Residue-by-residue changes at the interface between a nanobody and a DUF2283 domain-containing protein

The surface covered by the binder is mostly a set of strands, edged by loops and a short stretch of helix. Nonpolar side chains form patches across it, with acidic residues set among and around them and a few basic residues nearer the rim. The target is a DUF2283 domain-containing protein from Gemmatimonadaceae, and the binder is a nanobody, a single antibody domain that makes contact mainly through three loops, CDR1 to CDR3. All structures here are computed, and each effect is called from a structure prediction model's confidence in the interface, with no laboratory measurement behind it. Numbering is sequential along each chain.

Target sequence: MKWTYDPSVDALMITLLPGKRSKRAEELRPGLICDFDAAGHPISIEILEASSHLPLKNLERLPLPGVMLTLLEASRRAGLDPATLRQQIHNKRLRATKRRREWWVDPSALQDYLDSRAPQGRRNGRKNSARRPVTY
Starting binder sequence: QVQLVESGGGLVQPGGSLRLSCAASGFTLSDYSMYWVRQAPGKGPEWLSHMARGSDFTKYTDSVKGRFTISRDNAKNTLYLQMNSLKPDDTAVYYCVALNYDDGNQHYWGQGTQVTVSS

The predicted pose of the binder on its target:
């Protein structure tokens, strides 16, 4: 079960069954949309206007949207060598999970690390709006 | 490879109408939760309308309810926003947004189309 909050559209997303295709959607409560697969299982919940229903401070603690990155994918996104990121994982400055001898990095963890870097390399050229060209 | 391209923006007088289009490529639009969002100069993004994936369920924010209509043409893989009774306050860049549950709930944004409502 995965929870994400995207402040750019003010939507909370809950993935119940990953990889399932939605057959139908139903509004269970105003602004609460549940998707169902062909067998009738609930697969996801989308909460529209989430900050009107839940405290913004709690929403902002949820992961941003994104899929887990391999170390190579994270290094390419960050513009850094994989060895540099591996060192930061060992130094506990970059959160990651090791599975089958590979490091996997949450995009939000990578962004938190990039936000915490030295000022000259962190702010300028930052792709904070790469998926959301508009910011508020 | 996933791409959304908005079009149909322009200059229109108050009380006029426009129809925005959002052409999707690299994915089947009806598999995605779709949004229309606008951003006026100096303001944050404003959610306007939603269309649920796999169904015709739609929802609107109060400021556009009754004036704007979201629709989808699956054969053309295109989302629309019909905007009627336009007001100067509707002046903004309009974006279509797709949510992919299988891609970590990422939102994919188009480049936007400018709508200007002015005398």
């Amino acid at each position: 079960m995965k929870w994400t909050y995207d402040p750019s559209v003010d939507a909370l997303m809950i993935t119940l069954l990953p990889g399932k295709r939605s057959k139908r959607a139903e509004e269970l409560r105003p602004g609460l949309i549940c998707d169902f697969d062909a067998a009738g299982h609930p697969i996801s919940i989308e909460i529209l206007e989430a900050s009107s229903h839940l405290p913004l401070k709690n929403l902002e603690r949820l992961p941003l949207p994104g899929v887990m990155l391999t170390l190579l994918e994270a290094s390419r996104r960050a513009g850094l060598d994989p060895a540099t990121l591996r060192q930061q994982i060992h130094n506990k400055r970059l959160r990651a999970t090791k599975r089958r001898r590979e490091w996997w990095v949450d995009p939000s963890a990578l962004q938190d690390y990039l936000d915490s870097r030295a000022p000259q390399g962190r702010r300028n050229g930052r792709k904070n709006s790469a998926r959301r060209p508009v910011t508020y | 490879q996933v791409q959304l391209v908005e079009s149909g923006g322009g200059l229109v007088q108050p009380g006029g109408s426009l129809r925005l289009s959002c052409a999707a490529s690299g994915f089947t639009l009806s598999d995605y939760s779709m949004y229309w969002v606008r951003q006026a100069p100096g303001k944050g993004p404003e959610w306007l309308s939603h269309m649920a994936r796999g169904s015709d369920f739609t929802k609107y924010t109060d400021s556009v309810k009754g004036r704007f209509t979201i629709s989808r043409d699956n054969a053309k893989n295109t989302l629309y926003l019909q905007m009627n009774s336009l007001k100067p306050d509707d002046t903004a860049v309009y974006y279509c947004v797709a949510l992919n549950y299988d891609d970590g709930n990422q939102h994919y944004w188009g480049q936007g189309t400018q709508v200007t409502v002015s005398s």

In the starting model, binder CDR1 places Asp31 in a salt bridge with target Arg21, while Ser33 and Tyr35 hydrogen-bond to target Glu46. In CDR2, Arg53 pairs with target Asp35, Lys59 pairs with target Glu27, and Phe57 lies against target Ile33. CDR3 covers the middle of the site, where Leu99, Tyr101 and Asn105 all meet target Met13 and His107 meets target Asp6. Each variant below is compared with the parent sequence, meaning the best design so far.

The edit S33Y replaces a small CDR1 serine that hydrogen-bonds to target Glu46. Looking at S33Y, the predicted binding verdict is unfavorable, and the parent sequence stays as it is. The model settles on no reliable placement for Tyr33, so there are no new contacts to read and the cause remains open.

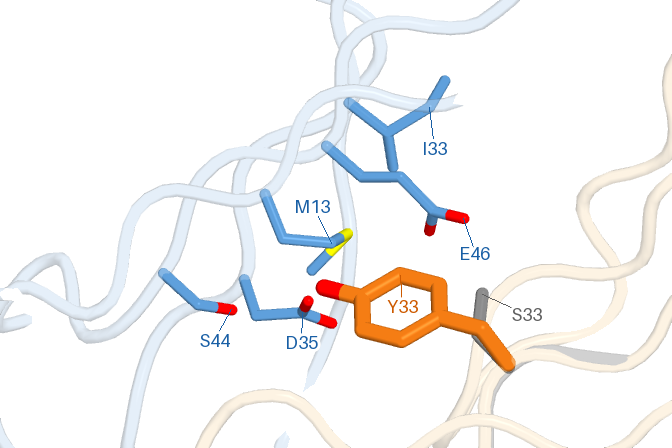
S33Y, with the old side chain in gray, the new one in orange and target residues Met13, Ile33, Asp35, Ser44 and Glu46 in blue. Dashes in these pictures mark polar contacts in a single prediction; the description keeps to bonds found in a majority of the models.

The variant Y101W+N105Q+H107N changes three CDR3 residues. Tyr101 packs against target Met13 and Ser44 and hydrogen-bonds to Asp35 and Glu46; Asn105 hydrogen-bonds to Thr4 and Thr15; His107 contacts Asp6 and Val9. In the presence of these edits, binding to the target is predicted to be enhanced, and all three are carried forward. The binder shifts on the surface. Trp101 now packs on target Thr4, Asp6, Ala11, Met13 and Pro65, Gln105 pairs backbone to backbone with Val67, and Asn107 hydrogen-bonds to the backbone of Pro65. Elsewhere, binder Asp103 gains a salt bridge with target Lys2. Tryptophan's large aromatic surface may help, but the three edits are not separated.

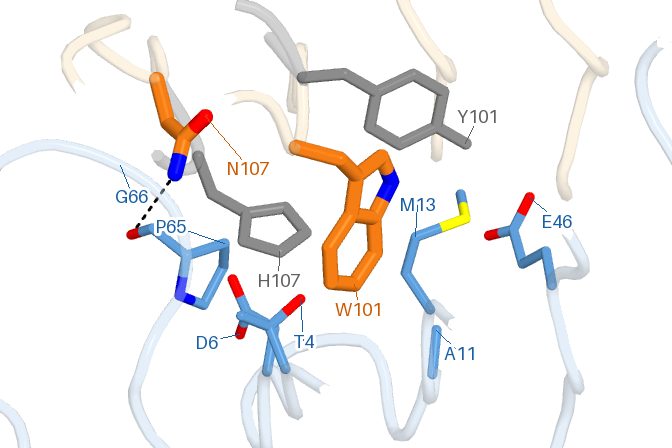
Y101W and H107N, with target residues Thr4, Asp6, Ala11, Met13, Glu46, Pro65 and Gly66.

The variant R53F+G54K+S55R rewrites the tip of CDR2. Arg53 forms a salt bridge with target Asp35 and hydrogen-bonds to Ser44, and its backbone hydrogen-bonds to Ser22; Gly54 and Ser55 make only slight contact with the target. Think of the combination as a large downgrade to predicted binding; it is not kept. None of the three new side chains has a dependable position. Phenylalanine carries no charge to pair with Asp35, which may contribute, though the share of each edit is unknown.

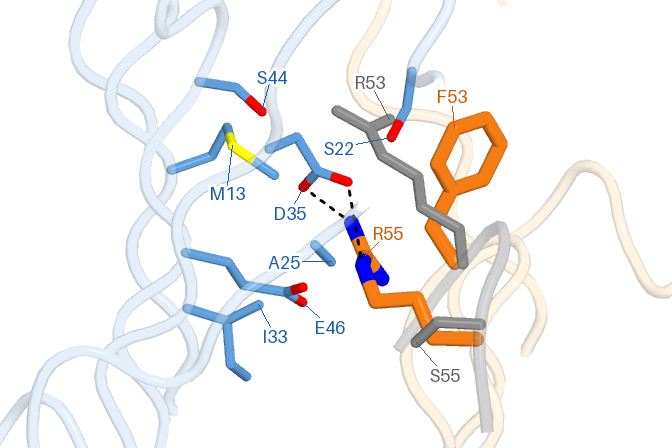
R53F and S55R, with target residues Met13, Ser22, Ala25, Ile33, Asp35, Ser44 and Glu46.

The variant D31G+D102S+N107D touches two loops. Asp31 in CDR1 forms the salt bridge with target Arg21, Asp102 in CDR3 lies loosely near Thr15, Pro18, Gly19 and Gly66, and Asn107 hydrogen-bonds to the backbone of Pro65. This variant probably binds far less strongly, by prediction, and the parent sequence is retained. No trustworthy contacts emerge at the three positions. Glycine cannot replace the charge that pairs with Arg21, a possible factor, but the edits were made together and the loss cannot be assigned.

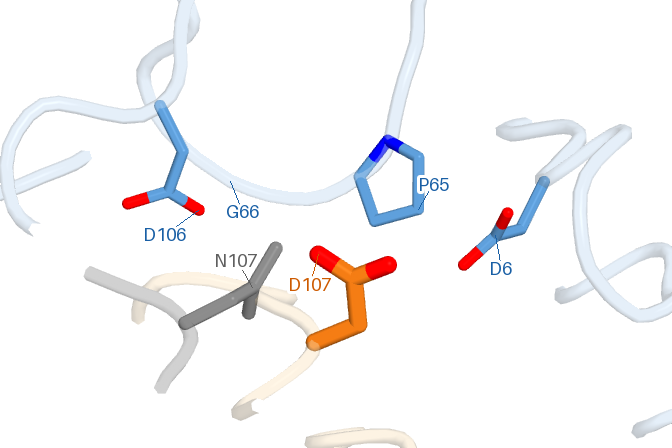
N107D, with target residues Asp6, Pro65, Gly66 and Asp106.

The edit D102H takes the same CDR3 aspartate, with its loose contacts to target Thr15, Pro18, Gly19 and Gly66, and makes it histidine. Against the target, the D102H form is predicted to perform worse than the parent sequence, which is unchanged. His102 packs on Gly19, and binder Ser33 regains a hydrogen bond to target Glu46. These are gains on paper, so the contacts do not explain the result.

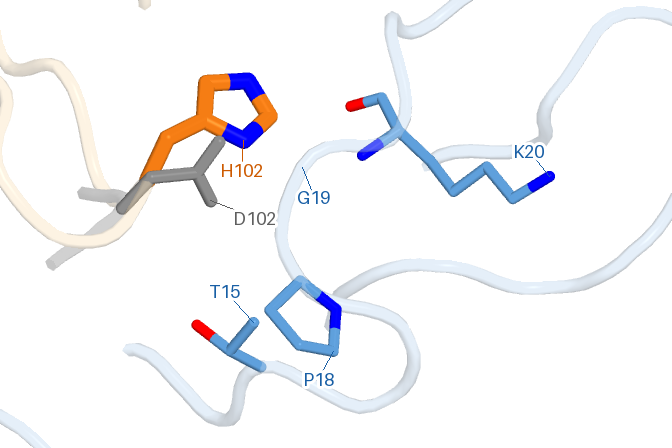
D102H, with target residues Thr15, Pro18, Gly19 and Lys20.

The edit Y35T shortens a CDR1 side chain that packs on target Val9 and hydrogen-bonds to Glu46. For this variant the predicted affinity shows a loss, and Tyr35 stays. Thr35 only grazes Val9. Binder Ser33 and Trp101 both pick up hydrogen bonds to Glu46, but Leu99 leaves Asp6, and the CDR3 links from Gln105 to Val67 and from Asn107 to Pro65 disappear. Threonine is probably too small to replace the aromatic ring's contact.

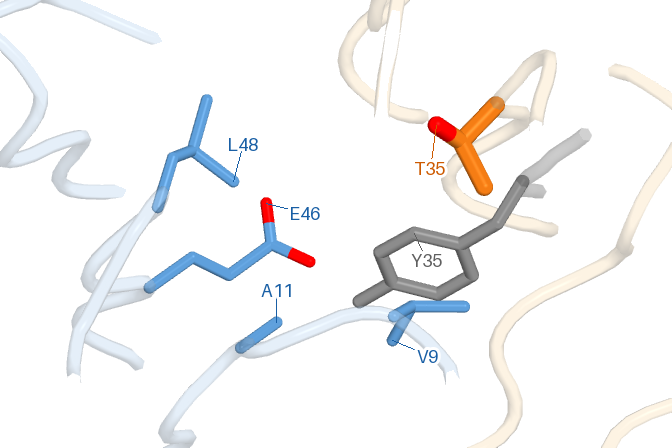
Y35T, with target residues Val9, Ala11, Glu46 and Leu48.

The edit D103L replaces a CDR3 aspartate that packs on target Lys2 and forms a salt bridge with it. Looking at D103L, the predicted binding verdict is unfavorable, so Asp103 remains. Leu103 packs on Thr4 instead, and Ser33 again hydrogen-bonds to Glu46. The likely reason is charge: leucine has none to offer the positive lysine.

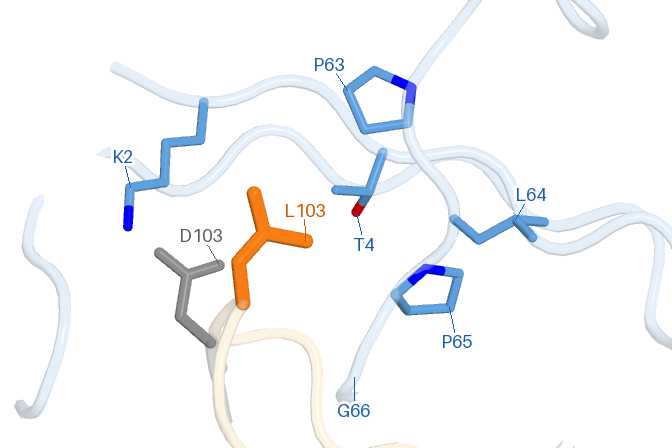
D103L, with target residues Lys2, Thr4, Pro63, Leu64, Pro65 and Gly66.

The edit Q106Y changes a CDR3 glutamine that sits at the edge of target Asp106, Pro107 and Ser108 with little real contact. In the presence of Q106Y, binding to the target is predicted to be enhanced, and Tyr106 joins the parent sequence. The new side chain packs on Val67 and Pro107. An aromatic ring probably suits these two nonpolar residues better than a polar amide does.

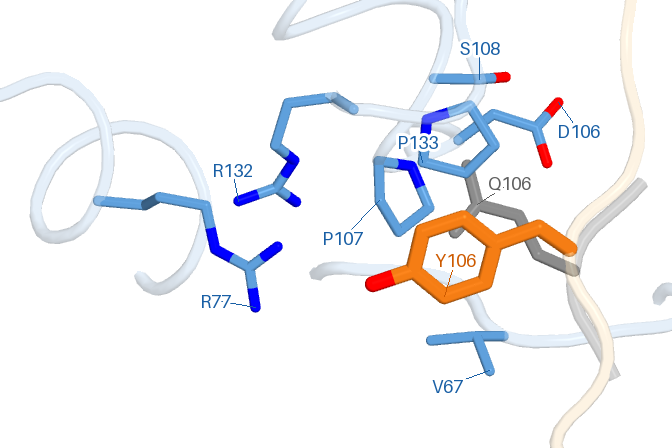
Q106Y, with target residues Val67, Arg77, Asp106, Pro107, Ser108, Arg132 and Pro133.

The edit S33Y is now made in the updated parent sequence, where Ser33 has only a faint contact with target Glu46. Think of it here as a neutral edit for predicted binding; serine is kept. Tyr33 packs on Met13 and Asp35 and hydrogen-bonds to Asp35, while binder Arg53 loses its salt bridge with Asp35 and its hydrogen bond to Ser44. The new contacts may simply offset the lost ones.

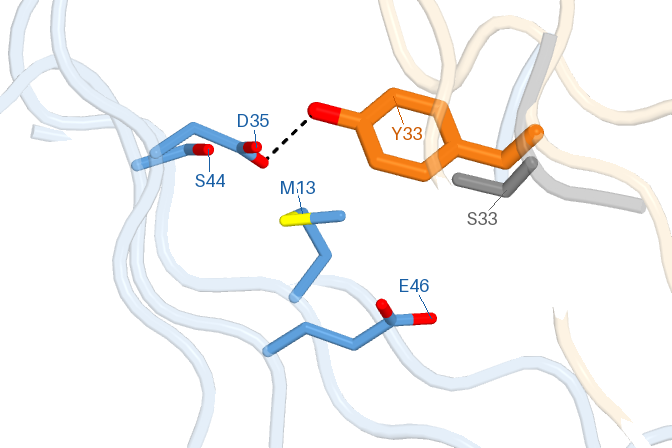
S33Y in the updated parent sequence, with target residues Met13, Asp35, Ser44 and Glu46.

The edit Q105P alters the CDR3 residue whose backbone pairs with the backbone of target Val67. The Q105P variant probably binds far less strongly, by prediction, and is set aside. The pose moves, Pro105 keeps no stable contact with the target, Asp103 no longer packs on Lys2, and Tyr106 trades Pro107 for Pro65. Proline is poorly suited to backbone pairing, which is the likely reason.

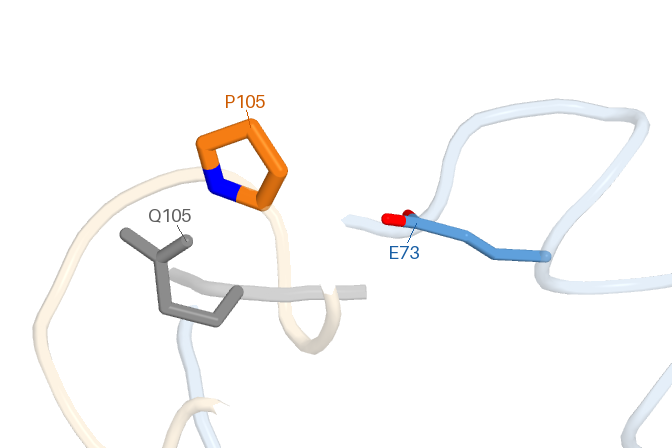
Q105P, with target residue Glu73.

The edit F57I changes a CDR2 phenylalanine that packs on target Glu27 and Ile33. Against the target, the F57I form is predicted to perform better than the parent sequence, and Ile57 is carried forward. It packs on Ala25, Glu26, Glu27 and Ile33, while binder Ala52 also reaches Ile33. A compact aliphatic side chain probably fits this patch more closely than the flat ring.

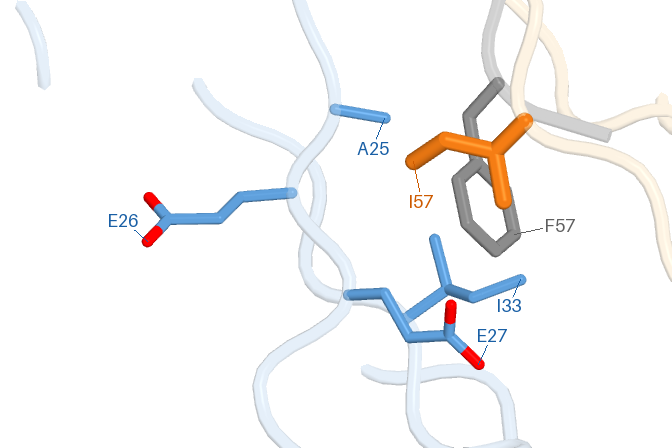
F57I, with target residues Ala25, Glu26, Glu27 and Ile33.

The edit Y106R replaces the CDR3 tyrosine that packs on target Val67 and Pro107. For this variant the predicted affinity shows a large loss, and Tyr106 stays. Arg106 holds no lasting contact with the target, and nearby the backbone hydrogen bond from Asn107 to Ser108 and the packing of Tyr108 on Ser108 are lost. A charged, flexible side chain is probably a poor substitute for a ring against nonpolar residues.

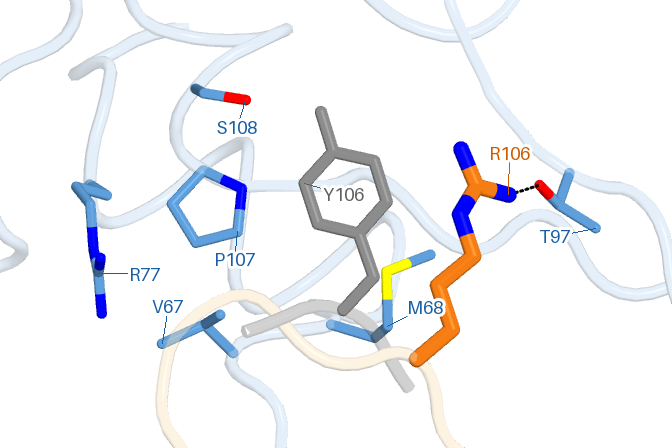
Y106R, with target residues Val67, Met68, Arg77, Thr97, Pro107 and Ser108.

The variant L99D+Y106D+N107S makes three CDR3 edits. Leu99 packs on target Asp6, Tyr106 on Val67 and Pro107, and Asn107 hydrogen-bonds to the backbone of Pro65. Looking at the combination, the predicted binding verdict is strongly unfavorable, and the parent sequence stands. Asp99 lies close to Asp6, Asp106 and Ser107 make only marginal contact, and the backbone pairing of Gln105 with Val67 is gone. Repulsion between the two aspartates may contribute, but the edits are not separated.

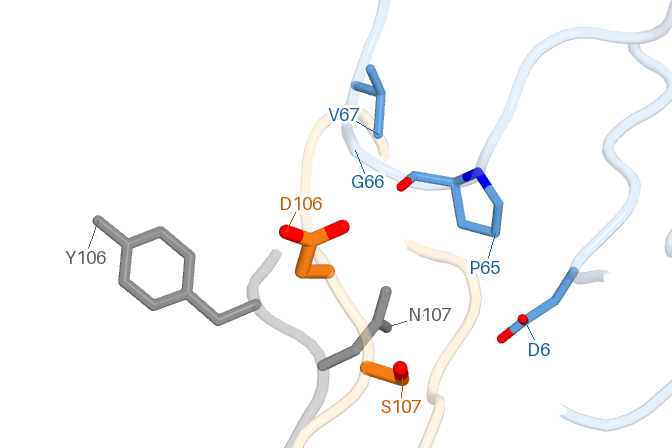
Y106D and N107S, with target residues Asp6, Pro65, Gly66 and Val67.

The variant W101Y+Q105V+N107R also makes three CDR3 edits. Trp101 packs on target Thr4, Asp6, Ala11, Met13 and Pro65, Gln105 pairs with the backbone of Val67, and Asn107 hydrogen-bonds to the backbone of Pro65. In the presence of these edits, binding to the target is predicted to be greatly diminished, and none is kept. Tyr101 hydrogen-bonds to Glu46, Val105 pairs with the backbone of Met68, and Arg107 forms a salt bridge with Asp6. Yet the pose shifts, and Leu99, Ala52 and Ile57 lose packing. Those losses may outweigh the new polar contacts, with no single edit identifiable as the cause.

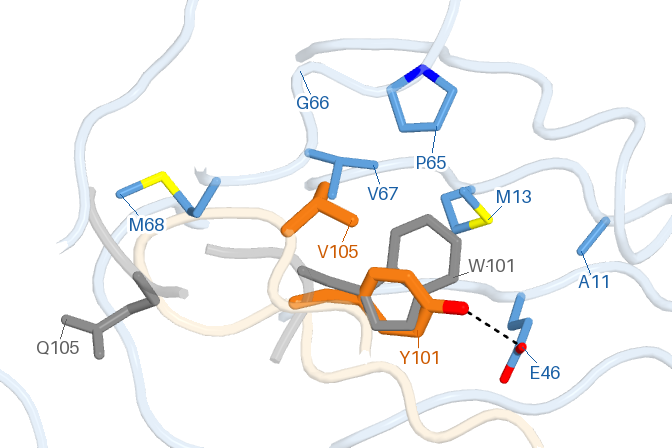
W101Y and Q105V, with target residues Ala11, Met13, Glu46, Pro65, Gly66, Val67 and Met68.

The edit G104H gives a side chain to a CDR3 glycine that just brushes target Val67. Think of G104H as an upgrade to predicted binding; His104 enters the parent sequence. Its contact with Val67 is as slight as before, so the listed contacts offer no explanation.

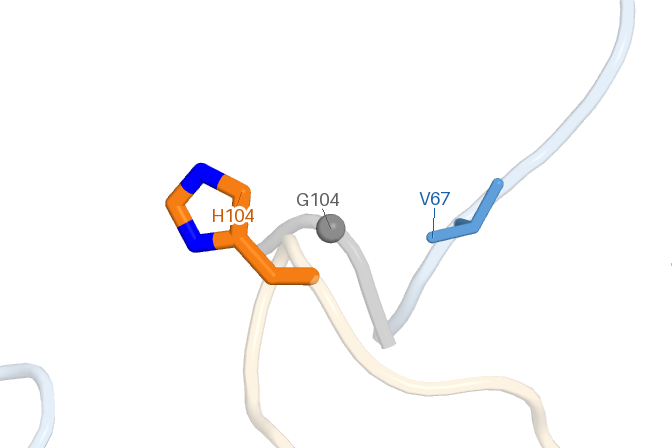
G104H, with target residue Val67.

The edit K59A trims a CDR2 lysine that packs on target Glu27 and Leu48 and forms a salt bridge with Glu27. The K59A variant probably binds as strongly as the parent sequence, by prediction, and Lys59 is kept. Ala59 retains a light touch on Leu48, and binder Tyr35 no longer packs on Ala11. The salt bridge, exposed to competition from water, may add little overall.

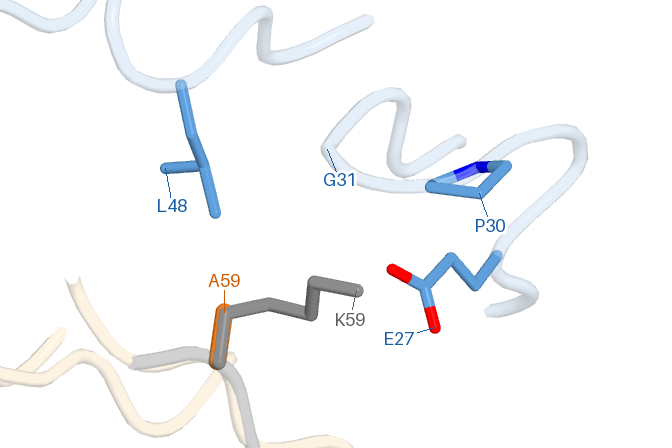
K59A, with target residues Glu27, Pro30, Gly31 and Leu48.

The best design overall is therefore the G104H form, which carries Y101W, N105Q, H107N, Q106Y, F57I and G104H together. Its predicted binding is far better than that of the starting sequence, and its modelled interface is confident.

Final binder sequence: QVQLVESGGGLVQPGGSLRLSCAASGFTLSDYSMYWVRQAPGKGPEWLSHMARGSDITKYTDSVKGRFTISRDNAKNTLYLQMNSLKPDDTAVYYCVALNWDDHQYNYWGQGTQVTVSS

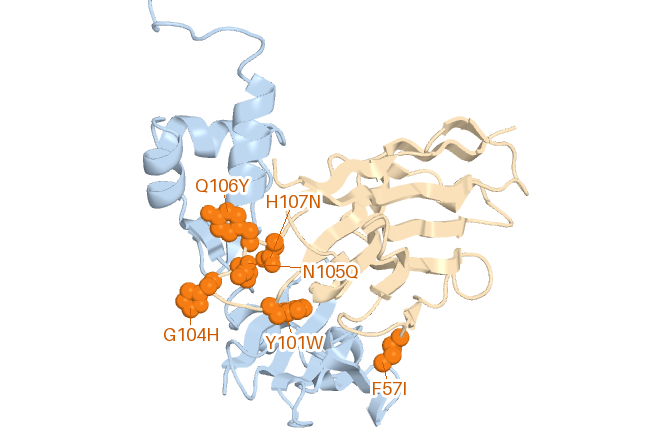
The whole final complex, with the target in pale blue, the binder in pale orange and the side chains that differ from the start as orange spheres.

What this target wants, as far as the predictions favor anything, is a CDR3 that fits its nonpolar patches and keeps its backbone pairing. Position 106 calls for an aromatic side chain against target Val67 and Pro107: tyrosine is favored over both glutamine and arginine, and aspartate appears only in a losing combination. Position 105 should leave its backbone free to pair with Val67, so proline is best avoided. Position 103 favors a negative charge facing Lys2. Tryptophan at 101 and asparagine at 107 belong to the favored set, but their separate contributions are untested.

In CDR1, position 35 favors tyrosine, which combines a ring near Val9 with a hydrogen bond to Glu46; threonine is too little. In CDR2, position 57 favors isoleucine over phenylalanine beside Ala25 and Ile33. Asp31 and Arg53, which pair with Arg21 and Asp35, are sensible to keep, although they were replaced only within losing combinations. The same caution applies to Leu99, where an added negative charge would face Asp6.

Other positions teach restraint. Lysine and alanine are predicted to serve equally well at 59, so a visible salt bridge need not be decisive. Tyrosine at 33 is unfavorable in the starting sequence but neutral in a later one, so its effect depends on its surroundings. Aspartate at 102 is favored over histidine, and histidine at 104 over glycine, for reasons the contacts do not reveal.